Mutations in a minibinder against a bacterial DUF3996 domain-containing protein

The target was a bacterial DUF3996 domain-containing protein: MRKSLFILLLGVISVNLSAQDSGFGLGIIIGEPTGLSLKTWVSQKHAVDAGIAWSLTNDWFHIHADYLIHNFELIDVSKGELPFYFGFGAKIGIGNNFSLGARVPVGLAYLFDDAPLDVFVEVVPALQLINQIQFQMNGGIGIRYWF

The starting design was a 70-residue minibinder: DEEEIIIKIMEDFLDILLIIALKYYKEKGDEKQAKEAIKYNNQLRYYFEIAVEGYKEGYEEYLKRRREKQ

All structures and binding effects described here were computed, and confirming them would take experiments.

The first variant combined the binder mutations E36Y and F48N and scored below the starting design, which remained the running best. Both positions lay in helix 2. Tyrosine at 36 touched target I133 as glutamate had, whereas asparagine at 48 only grazed target F86 and V104, against which phenylalanine had rested. A small polar group probably suited this hydrophobic patch poorly, although the mutations were not tested separately.

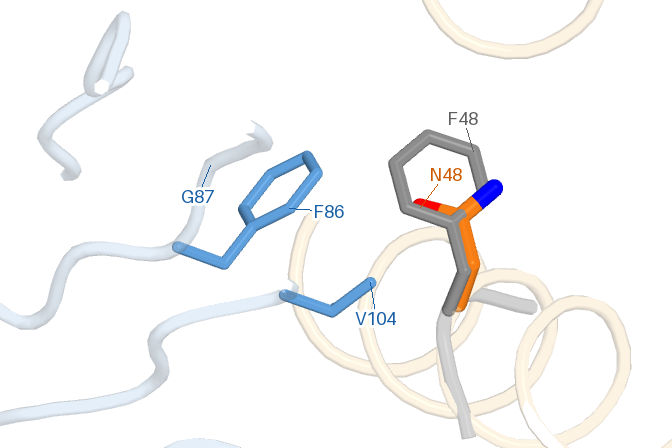
F48N is shown with target F86, G87 and V104, with the old side chain gray, the new one orange and target residues blue. Here and below, any dashes link polar atoms that lie close in one sampled model; a bond that most other predictions lack is treated as absent in the text.

Y55F, in helix 2, was predicted to diminish binding and was dropped. The ring still lay against target I69, N71 and F86 and also reached F84, but the hydrogen bond from its backbone to N71 disappeared. Removing the hydroxyl may have shifted the residue enough to break that bond.

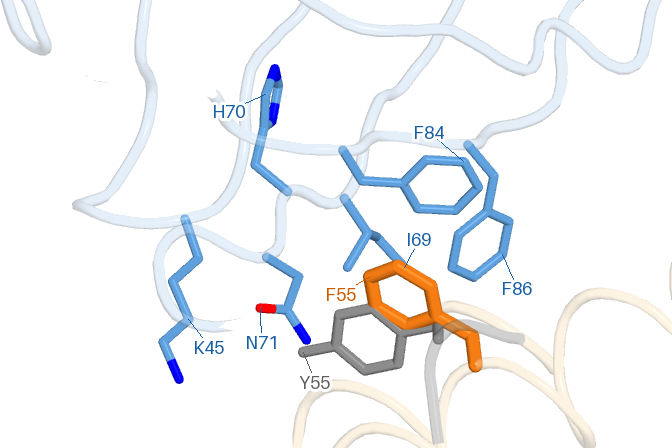
Y55F is shown near target I69, N71, F84 and F86.

A34V with Y47F, both in helix 2, scored about level with the running best and was not retained. Position 34 made no stable target contact in either form. Phenylalanine at 47 met target P125 and F135 as tyrosine had, suggesting that the hydroxyl added little there.

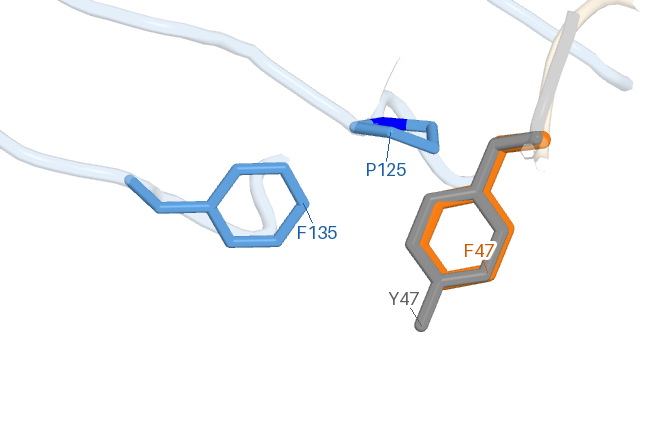
Y47F is shown beside target P125 and F135.

The Y40I variant scored far below the running best and was discarded. This helix 2 tyrosine had nestled against target L127, I133 and F135, and with isoleucine the binder could not be placed reliably. A shorter, branched side chain may have been unable to span the surface that the ring covered.

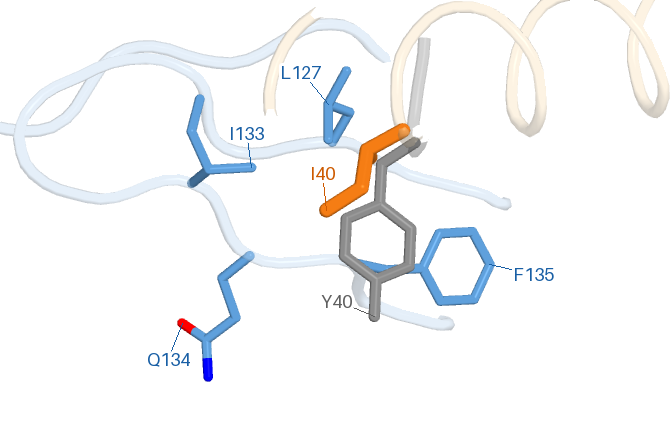
Y40I is shown with target L127, I133 and F135.

Together, E3D in helix 1 and Y59T in helix 2 were predicted to boost binding, and the variant became the running best. Aspartate preserved the hydrogen bond to target H46, while threonine formed one to target N71, which tyrosine had only brushed. Binder I6 gained contact with target H46 and I69, and binder R65 lost its bond to the backbone of target E73. The new bond to N71 plausibly helped, but either mutation could have been responsible.

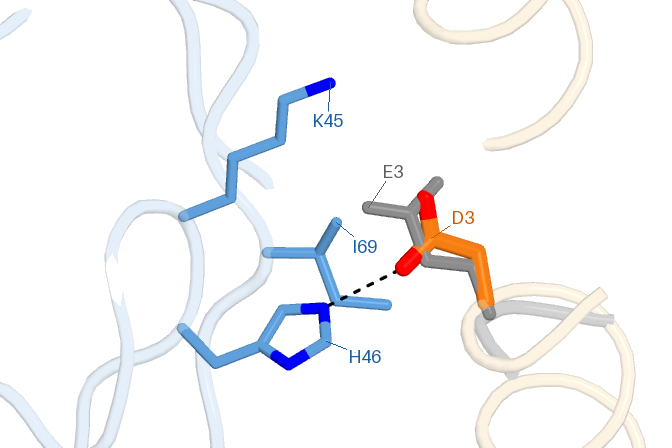
E3D is shown near target K45, H46 and I69.

Y55S scored above this new running best and was carried forward. In the preceding model, Y55 touched target I69, N71 and F86 but no longer showed its backbone hydrogen bond. Serine bonded to N71 through both backbone and side chain, and contacted target F84 and F86. Read alongside Y55F, this suggested that polar pairing with N71 mattered more here than aromatic bulk.

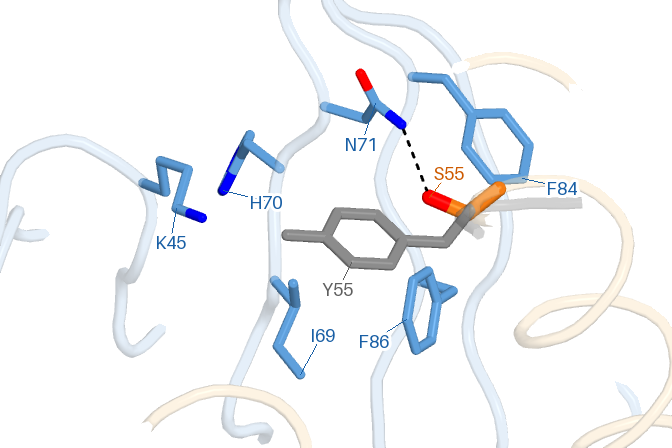
Y55S is shown with target I69, N71, F84 and F86.

A21K, in helix 1, was predicted to diminish binding greatly and was rejected. Alanine had sat against target L129, and the lysine variant yielded no dependable model of the complex. A long, charged side chain probably could not be accommodated beside that leucine.

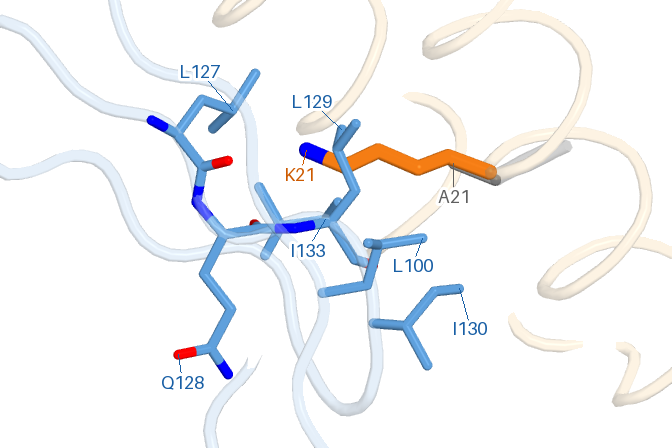
A21K, superimposed on the earlier design's pose, is shown with target L100, L127, L129 and I133.

F48L left predicted binding essentially unchanged, so phenylalanine stayed. Leucine maintained contact with target V104 but gave up F86. Set against the earlier asparagine variant, this was consistent with position 48 needing a hydrophobic side chain, though not necessarily a ring.

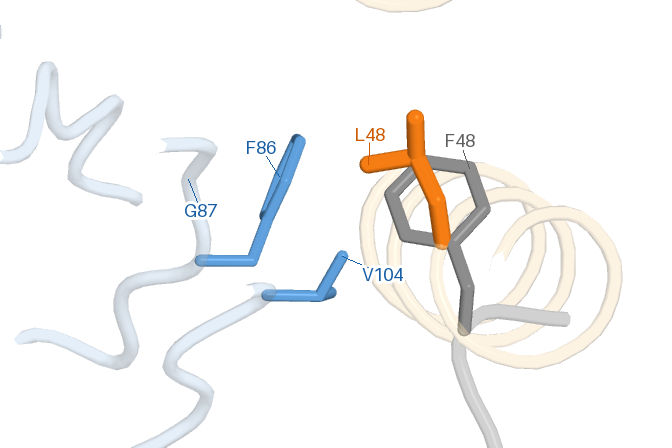
F48L is shown beside target F86, G87 and V104.

The helix 1 pair F13I and L17M scored above the running best and replaced it. Isoleucine at 13 still touched target F88. Methionine at 17 left F88, kept target A102 and L129, and extended to L100 and G101, while binder M10 lost contact with target G87. The flexible methionine may have followed the target's strand more closely, but its contribution was not separated from that of F13I.

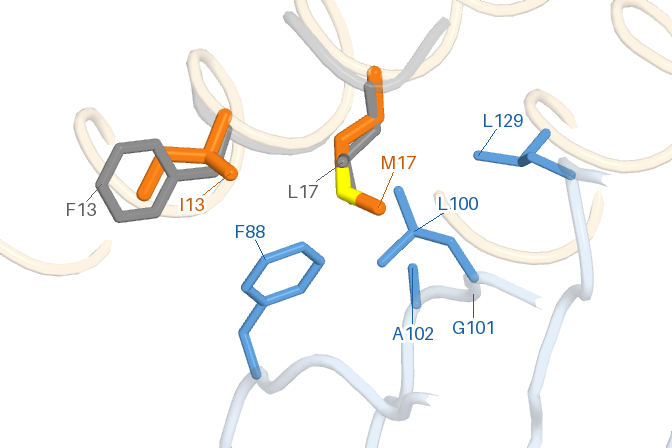
L17M and F13I are shown with target F88, L100, G101, A102 and L129.

L18V, also in helix 1, was predicted to boost binding and was adopted. Leucine had made no persistent target contact, whereas valine settled against target L129. Binder M10 regained target G87 and binder L44 exchanged target A102 for A126, while binder M17 lost target G101. These scattered changes suggested that the smaller side chain let the helices seat slightly differently.

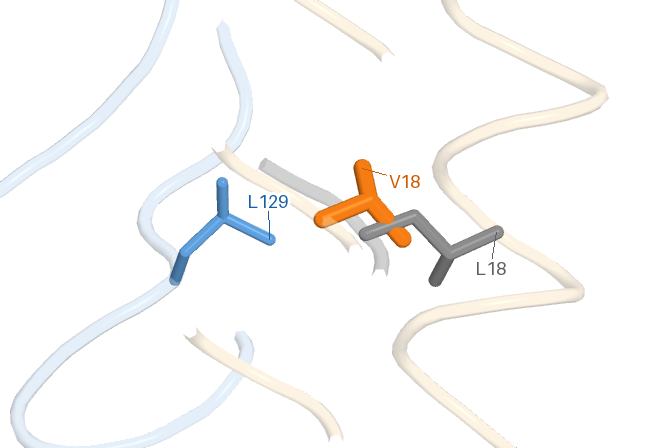
L18V is shown next to target L129.

A variant carrying E2A and E36K scored on a par with the running best and was set aside. Alanine at 2, near the start of helix 1, lost the contact with target H46, and lysine at 36 touched target I133 despite the reversed charge. Neither glutamate appeared essential, unless the two effects cancelled.

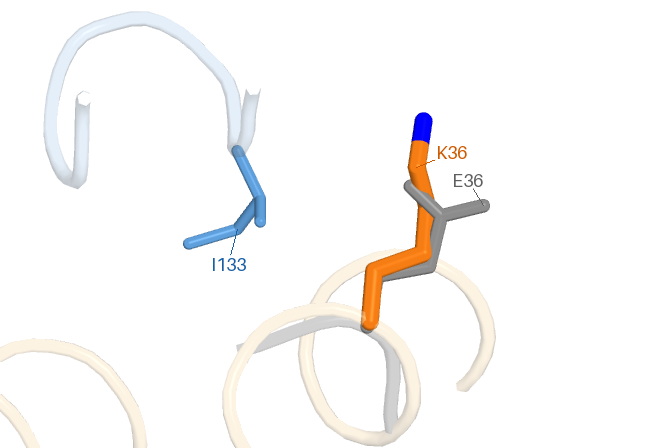
E36K is shown next to target I133.

With Q33H, in helix 2, the design scored far below the running best, and glutamine was kept. Histidine still touched target I133, but binder Y25 lost both its packing against target Q132 and its hydrogen bond to that residue's backbone. Binder V18 also parted from target L129. The rigid ring may have disturbed the fit of neighbouring residues against this target loop.

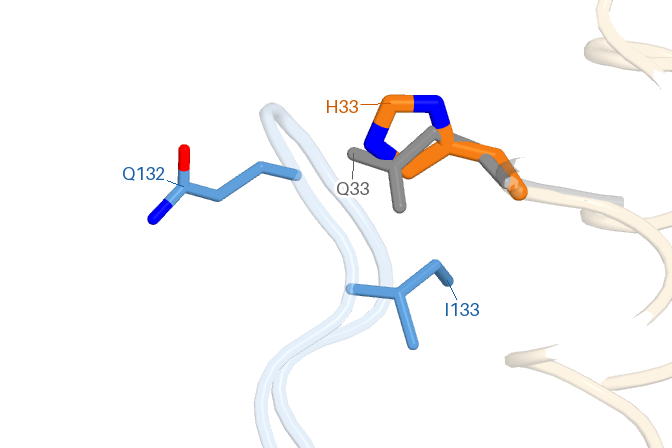
Q33H is shown with target Q132 and I133.

Y25Q was predicted to diminish binding sharply and was not taken further. From helix 1, tyrosine had hydrogen-bonded to the backbone of target L129, N131 and Q132 while leaning on Q132 and I133. No trustworthy bound arrangement emerged for glutamine. Although it can form hydrogen bonds, it probably could not replace a ring that both supplied a packing surface and held a hydroxyl in position.

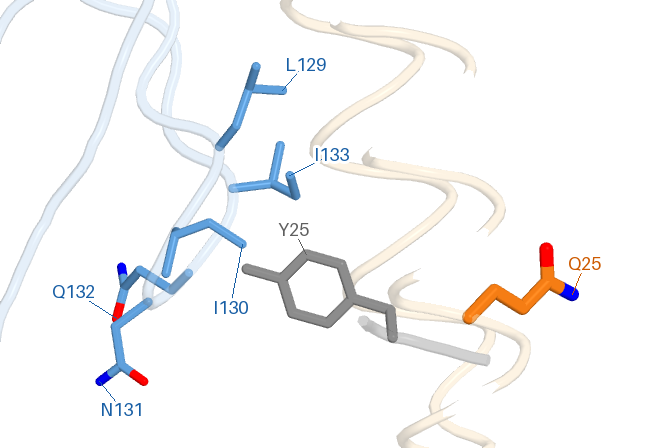
Y25Q, superimposed on the earlier design's pose, is shown with target L129, N131, Q132 and I133.

L44F and A51V, introduced together in helix 2, scored far below the running best and were discarded. Valine at 51 touched target F86 and V106 as alanine had. Phenylalanine at 44 retained leucine's contacts with target V104, P125, A126 and F135 and added A102, R103 and L127. Some contacts also appeared elsewhere, but binder Y40, Q43 and Y47 all lost target F135. The added bulk may have displaced these neighbours, although neither mutation could be blamed alone.

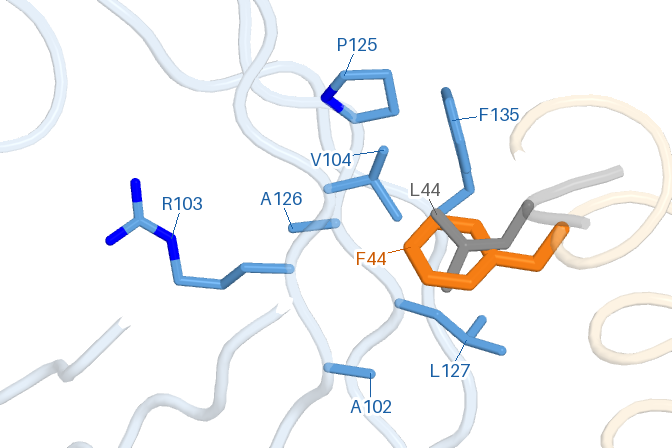
L44F is shown among target A102, V104, P125, L127 and F135.

For D3I, binding was predicted to diminish greatly, so aspartate remained. Isoleucine could not reproduce the hydrogen bond to target H46 and scarcely reached that residue. Binder I6, I7 and V18 also lost contact with target H46, I69 and L129, respectively. The bond, available to both glutamate and aspartate, probably helped to position helix 1.

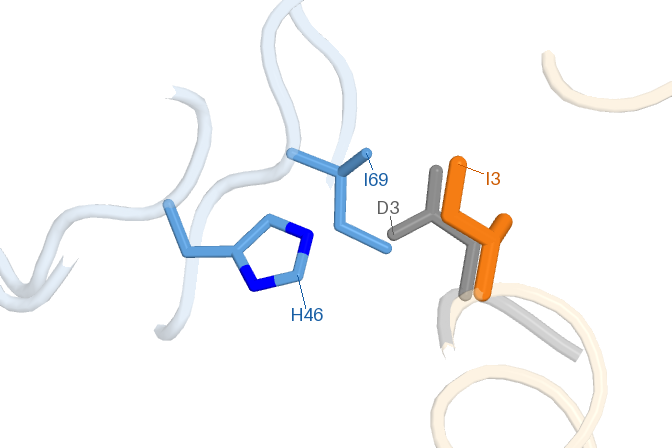
D3I is shown near target H46 and I69.

Y40F scored about the same as the running best and was not adopted. Phenylalanine reproduced tyrosine's contacts with target L127, I133 and F135. Given the large predicted loss with isoleucine, the aromatic ring seemed to be the important feature, and the hydroxyl dispensable.

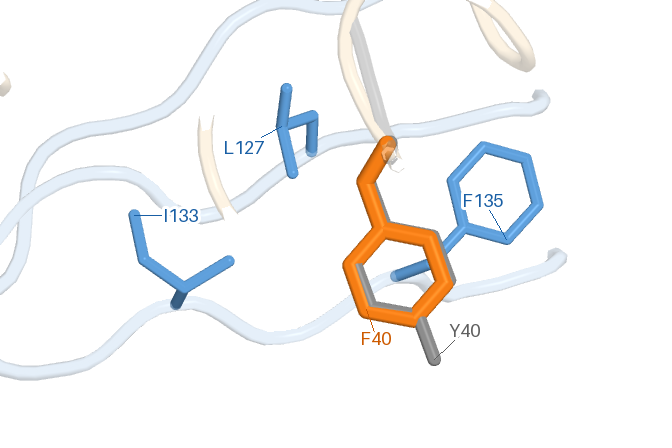
Y40F is shown with target L127, I133 and F135.

The best design overall carried E3D, F13I, L17M, L18V, Y55S and Y59T, scored far above the starting design and had a confidently predicted interface. Its sequence was: DEDEIIIKIMEDILDIMVIIALKYYKEKGDEKQAKEAIKYNNQLRYYFEIAVEGSKEGTEEYLKRRREKQ

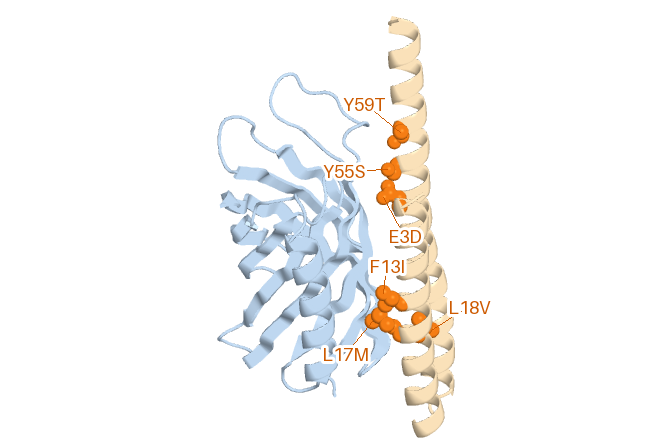
The whole final complex is shown with the target pale blue, the binder pale orange and the side chains that differ from the start as orange spheres.

Overall, the predictions favored a binder that laid a hydrophobic face across the target's strands. In helix 1, I6, I7, M10, I13 and L14 covered the region of target Y67, I69, F86 and F88, while M17, a compact V18 and a small A21 surrounded target L129. In helix 2, the preferred residues were an aromatic ring at 40 against target L127, I133 and F135, and leucine at 44 with alanine at 51. Tyrosine or phenylalanine served at 47, and phenylalanine or leucine at 48.

Around that face, the models favored specific polar partners: an acidic residue at binder position 3 for target H46, tyrosine at 25 for the target backbone from L129 to Q132 with glutamine nearby at 33, and small hydroxyl side chains at 55 and possibly 59 for target N71. Binder positions 2, 34 and 36 appeared tolerant. The predictions argued against lysine at 21, histidine at 33, loss of the ring at 25 or 40, and purely hydrophobic side chains at 3 or 55. On the less certain evidence of paired mutations, they also disfavored a small polar residue at 48 and extra bulk at 44 and 51.